Side-chain swaps in an antibody Fv against a DUF3303 protein

The target was a DUF3303 domain-containing protein from a Solirubrobacterales bacterium: MIDVEYRAWISIPNFPSAEGDAWEPFIDYMEAAHGEFGPVLGWESGRLANLVMSTDAESPTEAAQVLFAAAADGLRAVDLVDLYPSAVKIELAEDEPVPA

The starting Fv paired a heavy chain (HC) with a light chain (LC): VH: QVQLQQSDAELVKPGASVKISCKASGYNLTSSYIHWVKQKPEQGLEWIGYIRLDNGKTKYNEKFKGKATLTADKSSSTAYMQLNSLTSEDSAVYFCKMGNSRYWGQGTTLTVSS VL: DIVMTQSQKFMSTSLGNRVSVTCKASQNINFLLAWFQQKPGQSPKTLIYSASLRQSGVPDRFTGSGSGTDFTLTINNVQSEDLAEYFCQQSYSTPWTFGGGTKLEIK

Co-folded model of the target and the binder:
Amino acid sequence: MIDVEYRAWISIPNFPSAEGDAWEPFIDYMEAAHGEFGPVLGWESGRLANLVMSTDAESPTEAAQVLFAAAADGLRAVDLVDLYPSAVKIELAEDEPVPA
Amino acid sequence: QVQLQQSDAELVKPGASVKISCKASGYNLTSSYIHWVKQKPEQGLEWIGYIRLDNGKTKYNEKFKGKATLTADKSSSTAYMQLNSLTSEDSAVYFCKMGNSRYWGQGTTLTVSS
Amino acid sequence: DIVMTQSQKFMSTSLGNRVSVTCKASQNINFLLAWFQQKPGQSPKTLIYSASLRQSGVPDRFTGSGSGTDFTLTINNVQSEDLAEYFCQQSYSTPWTFGGGTKLEIK
């Protein structure tokens, strides 16, 4: 047994408003470039953007490194380079979160 | 613009098998998941499973294991769903959708009739 | 399995009114909820992604709200083209499950 599936909830403070132009290009890029991670963007409690992704990894640390790199790539791709994750929650995935 | 084009409607006999296709076109979609959904008239929607186009990784709703087999042709960006041992309960419209995006195929109507 | 409940199967309203379609999950699903519109004879169309994110091309009179277990799709200034069935779907855990749908009629 080498890999286990992890799901990460990556908080991105100050992500532009859900009503703005930034979220859709961001998630479109994430789906195209990093679709294997099943990226889903949403707002926890309406104020804090979270990017949810999953990957197989040998450890939660490895999963975090891979998923953070993907998130950073997406932020760069849509010119949001000043944004960064403030927190991450990593859990074992019972089922893969895949957007509807 | 992403588009999902499904194969034409099928009329088949009980006990037969059928293979429904879903061709994705548009932006780079190789890492995308294709999901399959069943809808009977005047009834709810049921998720069948998904396949990832680039590596064929699948996951199934337990209810459909043994009934449905999902495959993909990476070079043509086409996902396939084979339905086996067909009965009248399998008569439905079947949709594919891009799981990580927001696009649905047009549906494929399957009619199983003696 | 996570059960998604839309308690109203039918709703009737007049042009210009506001309506709210509700969806309740049997457990906390955070924001992993989508709303779809399906007109007779058509495939579903995604309206709302992640509980509150409106898809490109969807009129701004459609809004999604809620998180956790209670979700609402609000349609302001209802138009004749809004005659459709609306249903929610959770993507928190497999099997993905759909609400039973709410049919909106415009009198």

Numbering is sequential along each chain, and residues without HC or LC belong to the target. In the starting model, the HC faced an acidic helical stretch bearing Glu24, Asp28, Glu31 and Glu36. The LC covered strand residues Trp9, Val40 and Trp43, along with helical Trp23.

Structures and outcomes alike were computed rather than measured, by comparing predicted interfaces. Each variant was made from, and judged against, the best design so far, called the template.

The first variant combined HC Lys59His with LC Asn30Tyr/Leu32Val/Tyr49Leu. The lysine had paired with Asp95, the asparagine and leucine had touched Trp9, and the tyrosine had met Trp23, Ile27, Val40 and the Leu41 backbone. Computed binding went down sharply. The pose shifted, the salt bridge vanished, LC Val32 missed Trp9, and LC Leu49 kept only Trp23. Smaller side chains probably loosened the packing.

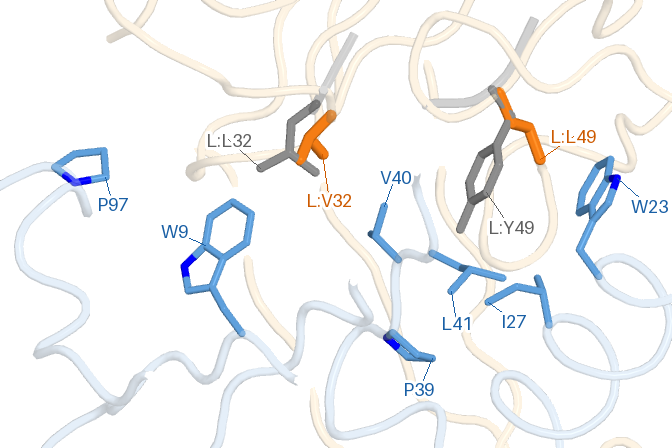
LC Tyr49Leu/Leu32Val near Trp9, Trp23 and Val40, with old side chains gray, new ones orange and target residues blue. These views use one predicted model apiece and draw its polar contacts as dashes; a bond that most other predictions lack is treated as absent in the text.

Next came HC Asn100Trp with LC Tyr49Trp/Leu53Phe/Tyr92Glu. HC Asn100 had grazed Glu31, LC Tyr49 and LC Leu53 had shared Trp23, and LC Tyr92 had rested against Arg7 and Trp9. Predicted affinity decreased greatly. No reliable pose emerged, so crowding by the three enlarged side chains was only a possibility.

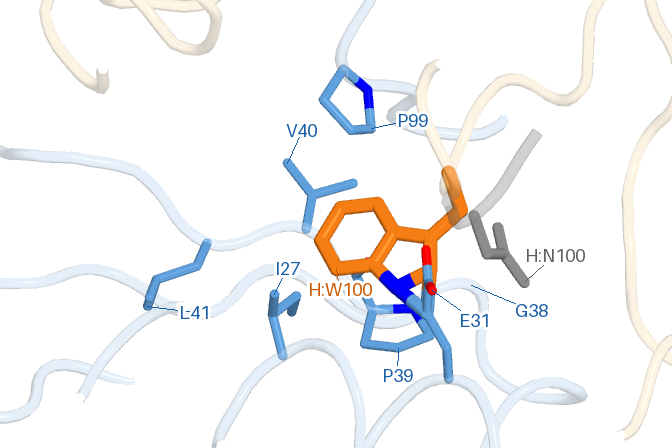
HC Asn100Trp near Glu31 and Pro39.

LC Leu32Val was then tried alone, shortening a side chain that lay against Trp9 and Val40. The modelled interaction got much weaker, and the Fv could not be placed with confidence. Leucine's extra reach seemed important, and this swap might have sufficed for the first variant's decline.

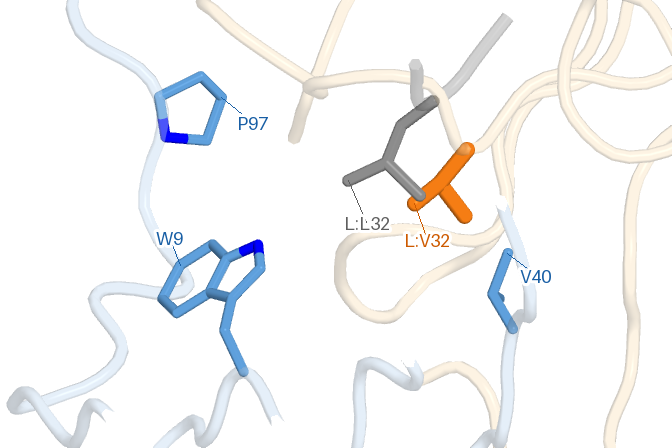
LC Leu32Val beside Trp9 and Val40.

In LC Phe31Lys/Tyr49Asn/Leu53Phe/Gln55Asn, the original phenylalanine had nestled among Trp9, Gly42, Trp43, Asn50 and Val52, while the other three residues bordered Trp23. This variant was predicted to bind far more weakly. Its pose was uncertain, but trading two aromatic rings for polar groups plausibly cost hydrophobic packing.

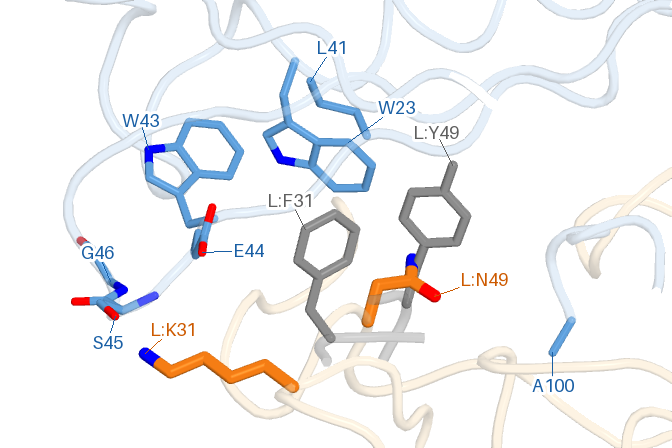
LC Phe31Lys/Tyr49Asn laid onto the template's pose, near Trp23 and Trp43.

On its own, LC Tyr49Trp replaced the framework ring that touched Trp23, Ile27 and Val40 and hydrogen-bonded to the Leu41 backbone. Computed binding hardly moved, and the template stayed. Tryptophan kept the packing without the hydrogen bond, suggesting that the bond was dispensable given a large ring.

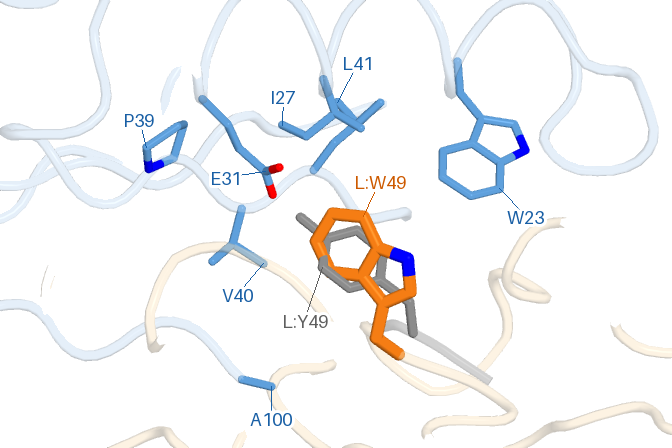
LC Tyr49Trp among Trp23, Ile27 and Val40.

HC Ser31Lys changed a residue in the first HC binding loop that touched Gly35 and hydrogen-bonded to Glu36. Predicted affinity increased, and this variant became the template. Lysine formed a salt bridge with Glu36 and hydrogen bonds to the backbones of Ala33 and Glu36. A long, positive side chain probably suited this acidic stretch.

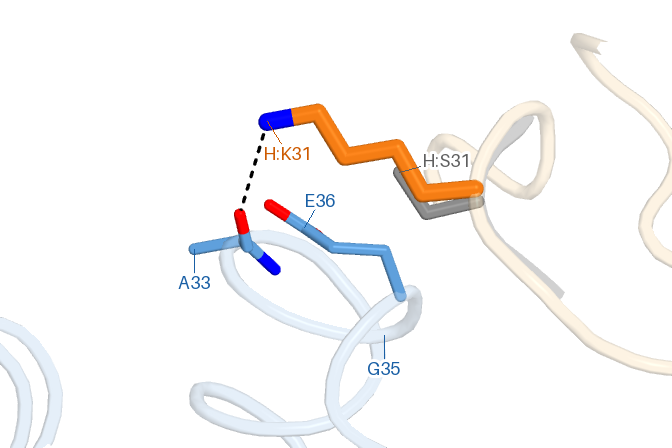
HC Ser31Lys beside Ala33, Gly35 and Glu36.

The following variant joined HC Arg52Lys/Ser101Lys to LC Asn30His/Trp96Tyr. HC Arg52 had leaned on Glu36 and LC Asn30 on Trp9, while the other two had no lasting partner. The modelled interaction got stronger, and all four swaps entered the template. In a shifted pose, HC Lys52 hydrogen-bonded to the Glu36 backbone, and HC Lys101 took over Asp28 from HC Arg102, which also let go of Glu24. LC His30 kept Trp9 and added a hydrogen bond to Glu44, while LC Tyr96 remained unengaged. The new polar contacts likely helped, though no one swap could be credited.

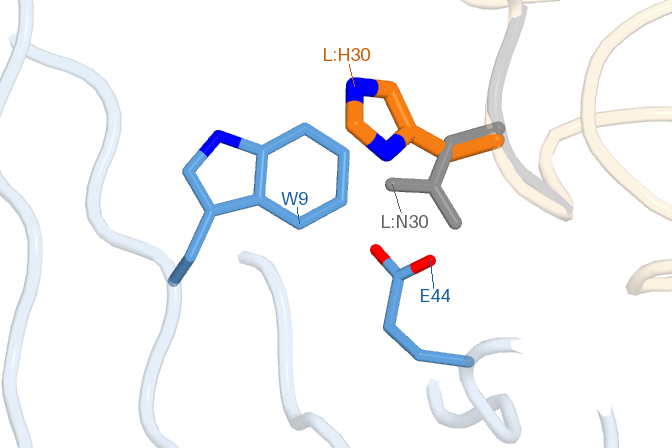
LC Asn30His beside Trp9 and Glu44.

HC Arg102Lys with LC His30Val/Phe31Ser/Tyr96His altered, respectively, the partners of Glu31 and Glu44, the ring lying on the strands, and a free position. The set was predicted to destabilize the complex severely. The pose moved, and HC Lys102 paired with Glu24 and Asp28 instead. LC Val30 lost Glu44, and LC Ser31 made only a hydrogen bond to the Trp43 backbone, probably a poor substitute for a buried ring.

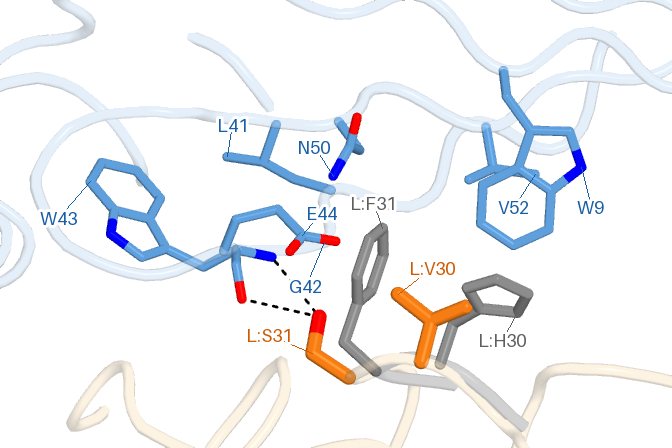
LC Phe31Ser/His30Val near Trp9, Trp43 and Glu44.

HC Leu29Phe enlarged a loop residue with no persistent target contact. Predicted affinity was essentially unchanged, so the swap was not kept. Phenylalanine found no partner either, which likely explained the result.

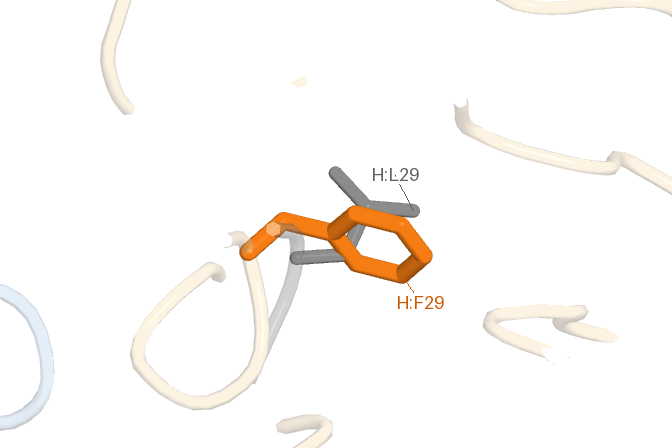
HC Leu29Phe, with no target residue close enough to draw.

HC Asp54Ala removed a negative charge that only brushed Glu36. The modelled interaction held steady, as did the template. Alanine was equally peripheral, and although HC Lys59 now touched Asp95, any relief of charge repulsion appeared negligible.

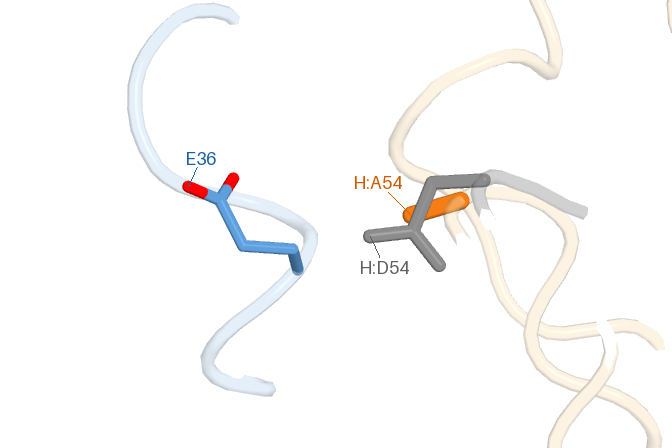
HC Asp54Ala near Glu36.

Another variant carried HC Lys31Asp/Asn100Ser/Lys101Ser and LC Tyr96Trp. The lysines had paired with Glu36 and Asp28, the asparagine had met Glu31, and the tyrosine had no regular partner. Computed binding went down steeply. HC Ser100 still hydrogen-bonded to Glu31, but both lysine salt bridges disappeared. HC Arg102 regained Glu24 and Asp28, apparently too little to offset those losses and an added acid facing an acidic surface.

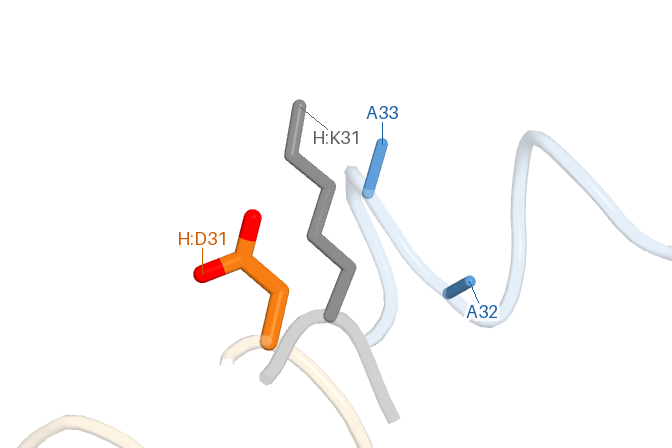
HC Lys31Asp near Ala32 and Ala33, with the template laid onto the new pose.

LC Thr94Glu replaced a third-loop residue that hydrogen-bonded to the target's Glu94. Predicted affinity stayed level, and the swap was dropped. The new glutamate lost that bond and sat near the like-charged Asp95, so this position seemed to contribute little.

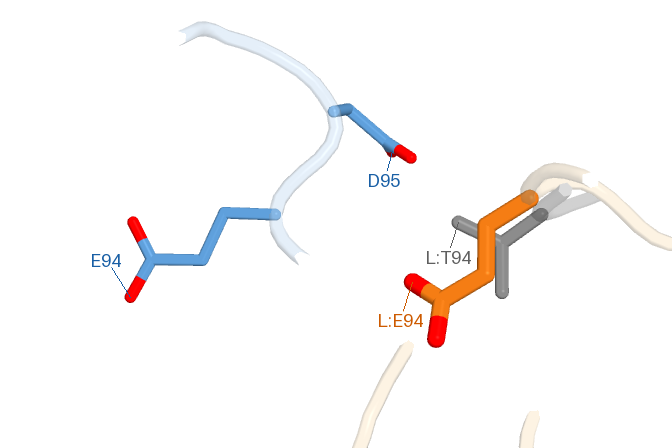
LC Thr94Glu near the target's Glu94 and Asp95.

With LC Phe31Trp/Tyr49Gly/Ser56Ile/Tyr92Ile, the swaps fell on the ring covering the strands, a Trp23 contact, a residue skimming Glu24, and the partner of Arg7 and Trp9. The variant was predicted to bind more weakly. LC Trp31 spread onto Val40 and Leu41, but LC Gly49 lost Trp23, LC Ile92 stopped packing against Arg7, and HC Arg102 lost Glu31. These losses may have outweighed anything the larger ring offered.

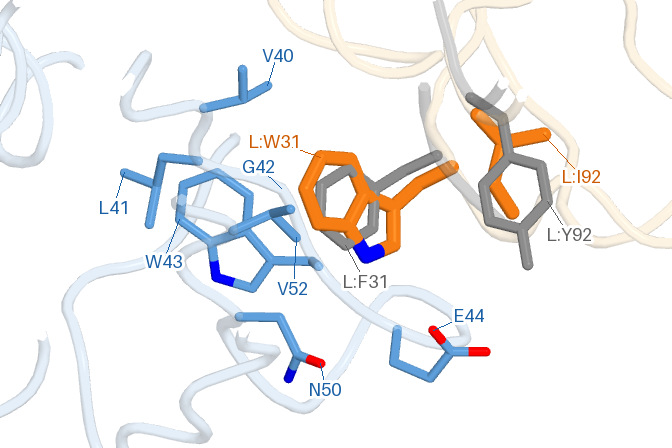
LC Phe31Trp/Tyr92Ile, shown with Val40, Trp43 and Val52.

LC Phe31Tyr/Ser50Asp/Ser52Val/Arg54Lys changed the same ring, a serine hydrogen-bonded to the Leu41 backbone, and two residues at the fringes of Ala18 and Trp23. A large decrease in predicted affinity followed, with no dependable pose to explain it. Burying a new hydroxyl or carboxylate may have been costly.

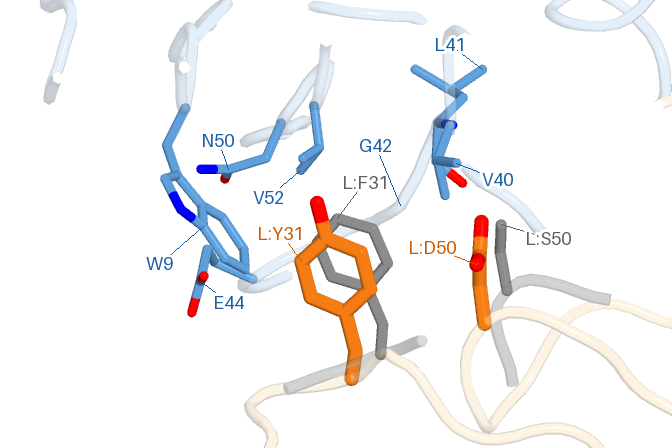
LC Phe31Tyr/Ser50Asp near Trp9, Leu41 and Gly42.

HC Tyr33Gly was combined with LC Phe31Leu/Leu53Thr/Tyr96Trp. HC Tyr33 had held Glu36 and Gly38, LC Phe31 the strands, and LC Leu53 Ala18, Trp23 and Trp43, while LC Tyr96 was free. The modelled interaction became far weaker. The pose was unresolved, though shrinking three contact residues presumably removed packing from both chains.

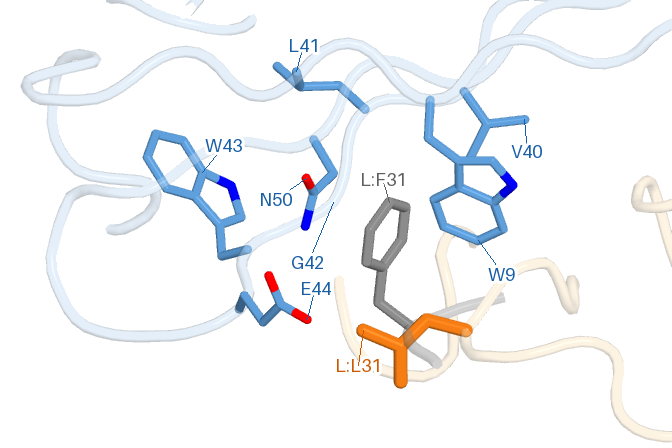
LC Phe31Leu near Trp9, Gly42 and Trp43.

LC Thr94Asn revisited the hydrogen-bond partner of the target's Glu94. Computed binding was about the same, and threonine stayed. Asparagine only grazed Glu94 and Asp95, again suggesting a tolerant position.

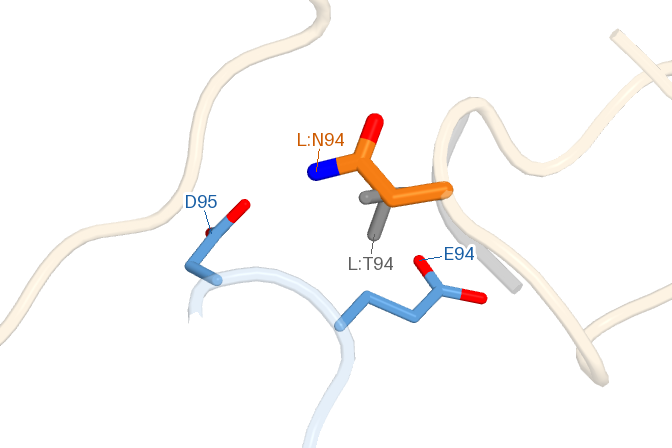
LC Thr94Asn near the target's Glu94 and Asp95.

The best design overall carried HC Ser31Lys/Arg52Lys/Ser101Lys and LC Asn30His/Trp96Tyr. It had a confidently modelled interface and was predicted to bind far more tightly than the starting Fv: VH: QVQLQQSDAELVKPGASVKISCKASGYNLTKSYIHWVKQKPEQGLEWIGYIKLDNGKTKYNEKFKGKATLTADKSSSTAYMQLNSLTSEDSAVYFCKMGNKRYWGQGTTLTVSS VL: DIVMTQSQKFMSTSLGNRVSVTCKASQNIHFLLAWFQQKPGQSPKTLIYSASLRQSGVPDRFTGSGSGTDFTLTINNVQSEDLAEYFCQQSYSTPYTFGGGTKLEIK

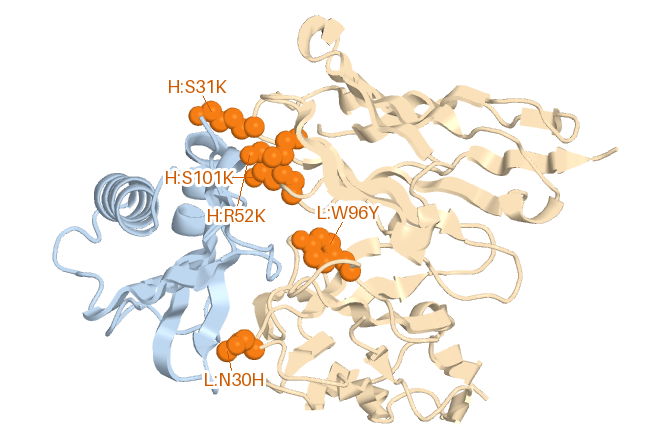
The final complex, with the target pale blue, the binder pale orange and side chains that differ from the start as orange spheres.

The predictions favored positive charge facing the target's acidic helical stretch. HC Lys31 beside Glu36 was the only gain traced to a single swap. HC Lys52, HC Lys101 by Asp28 and LC His30 by Glu44 were supported only as part of a group.

On the hydrophobic surface, the predictions favored keeping LC Leu32 against Trp9 and Val40. Combined swaps also pointed, less directly, to phenylalanine at LC 31, a large aromatic at LC 49, leucine at LC 53, and tyrosines at LC 92 and HC 33. HC 29, HC 54 and LC 94 tolerated what was tried but offered no gain. The changes to avoid, by these models, were shrinking the packing residues, making them polar, and stripping positive charge from the HC loops.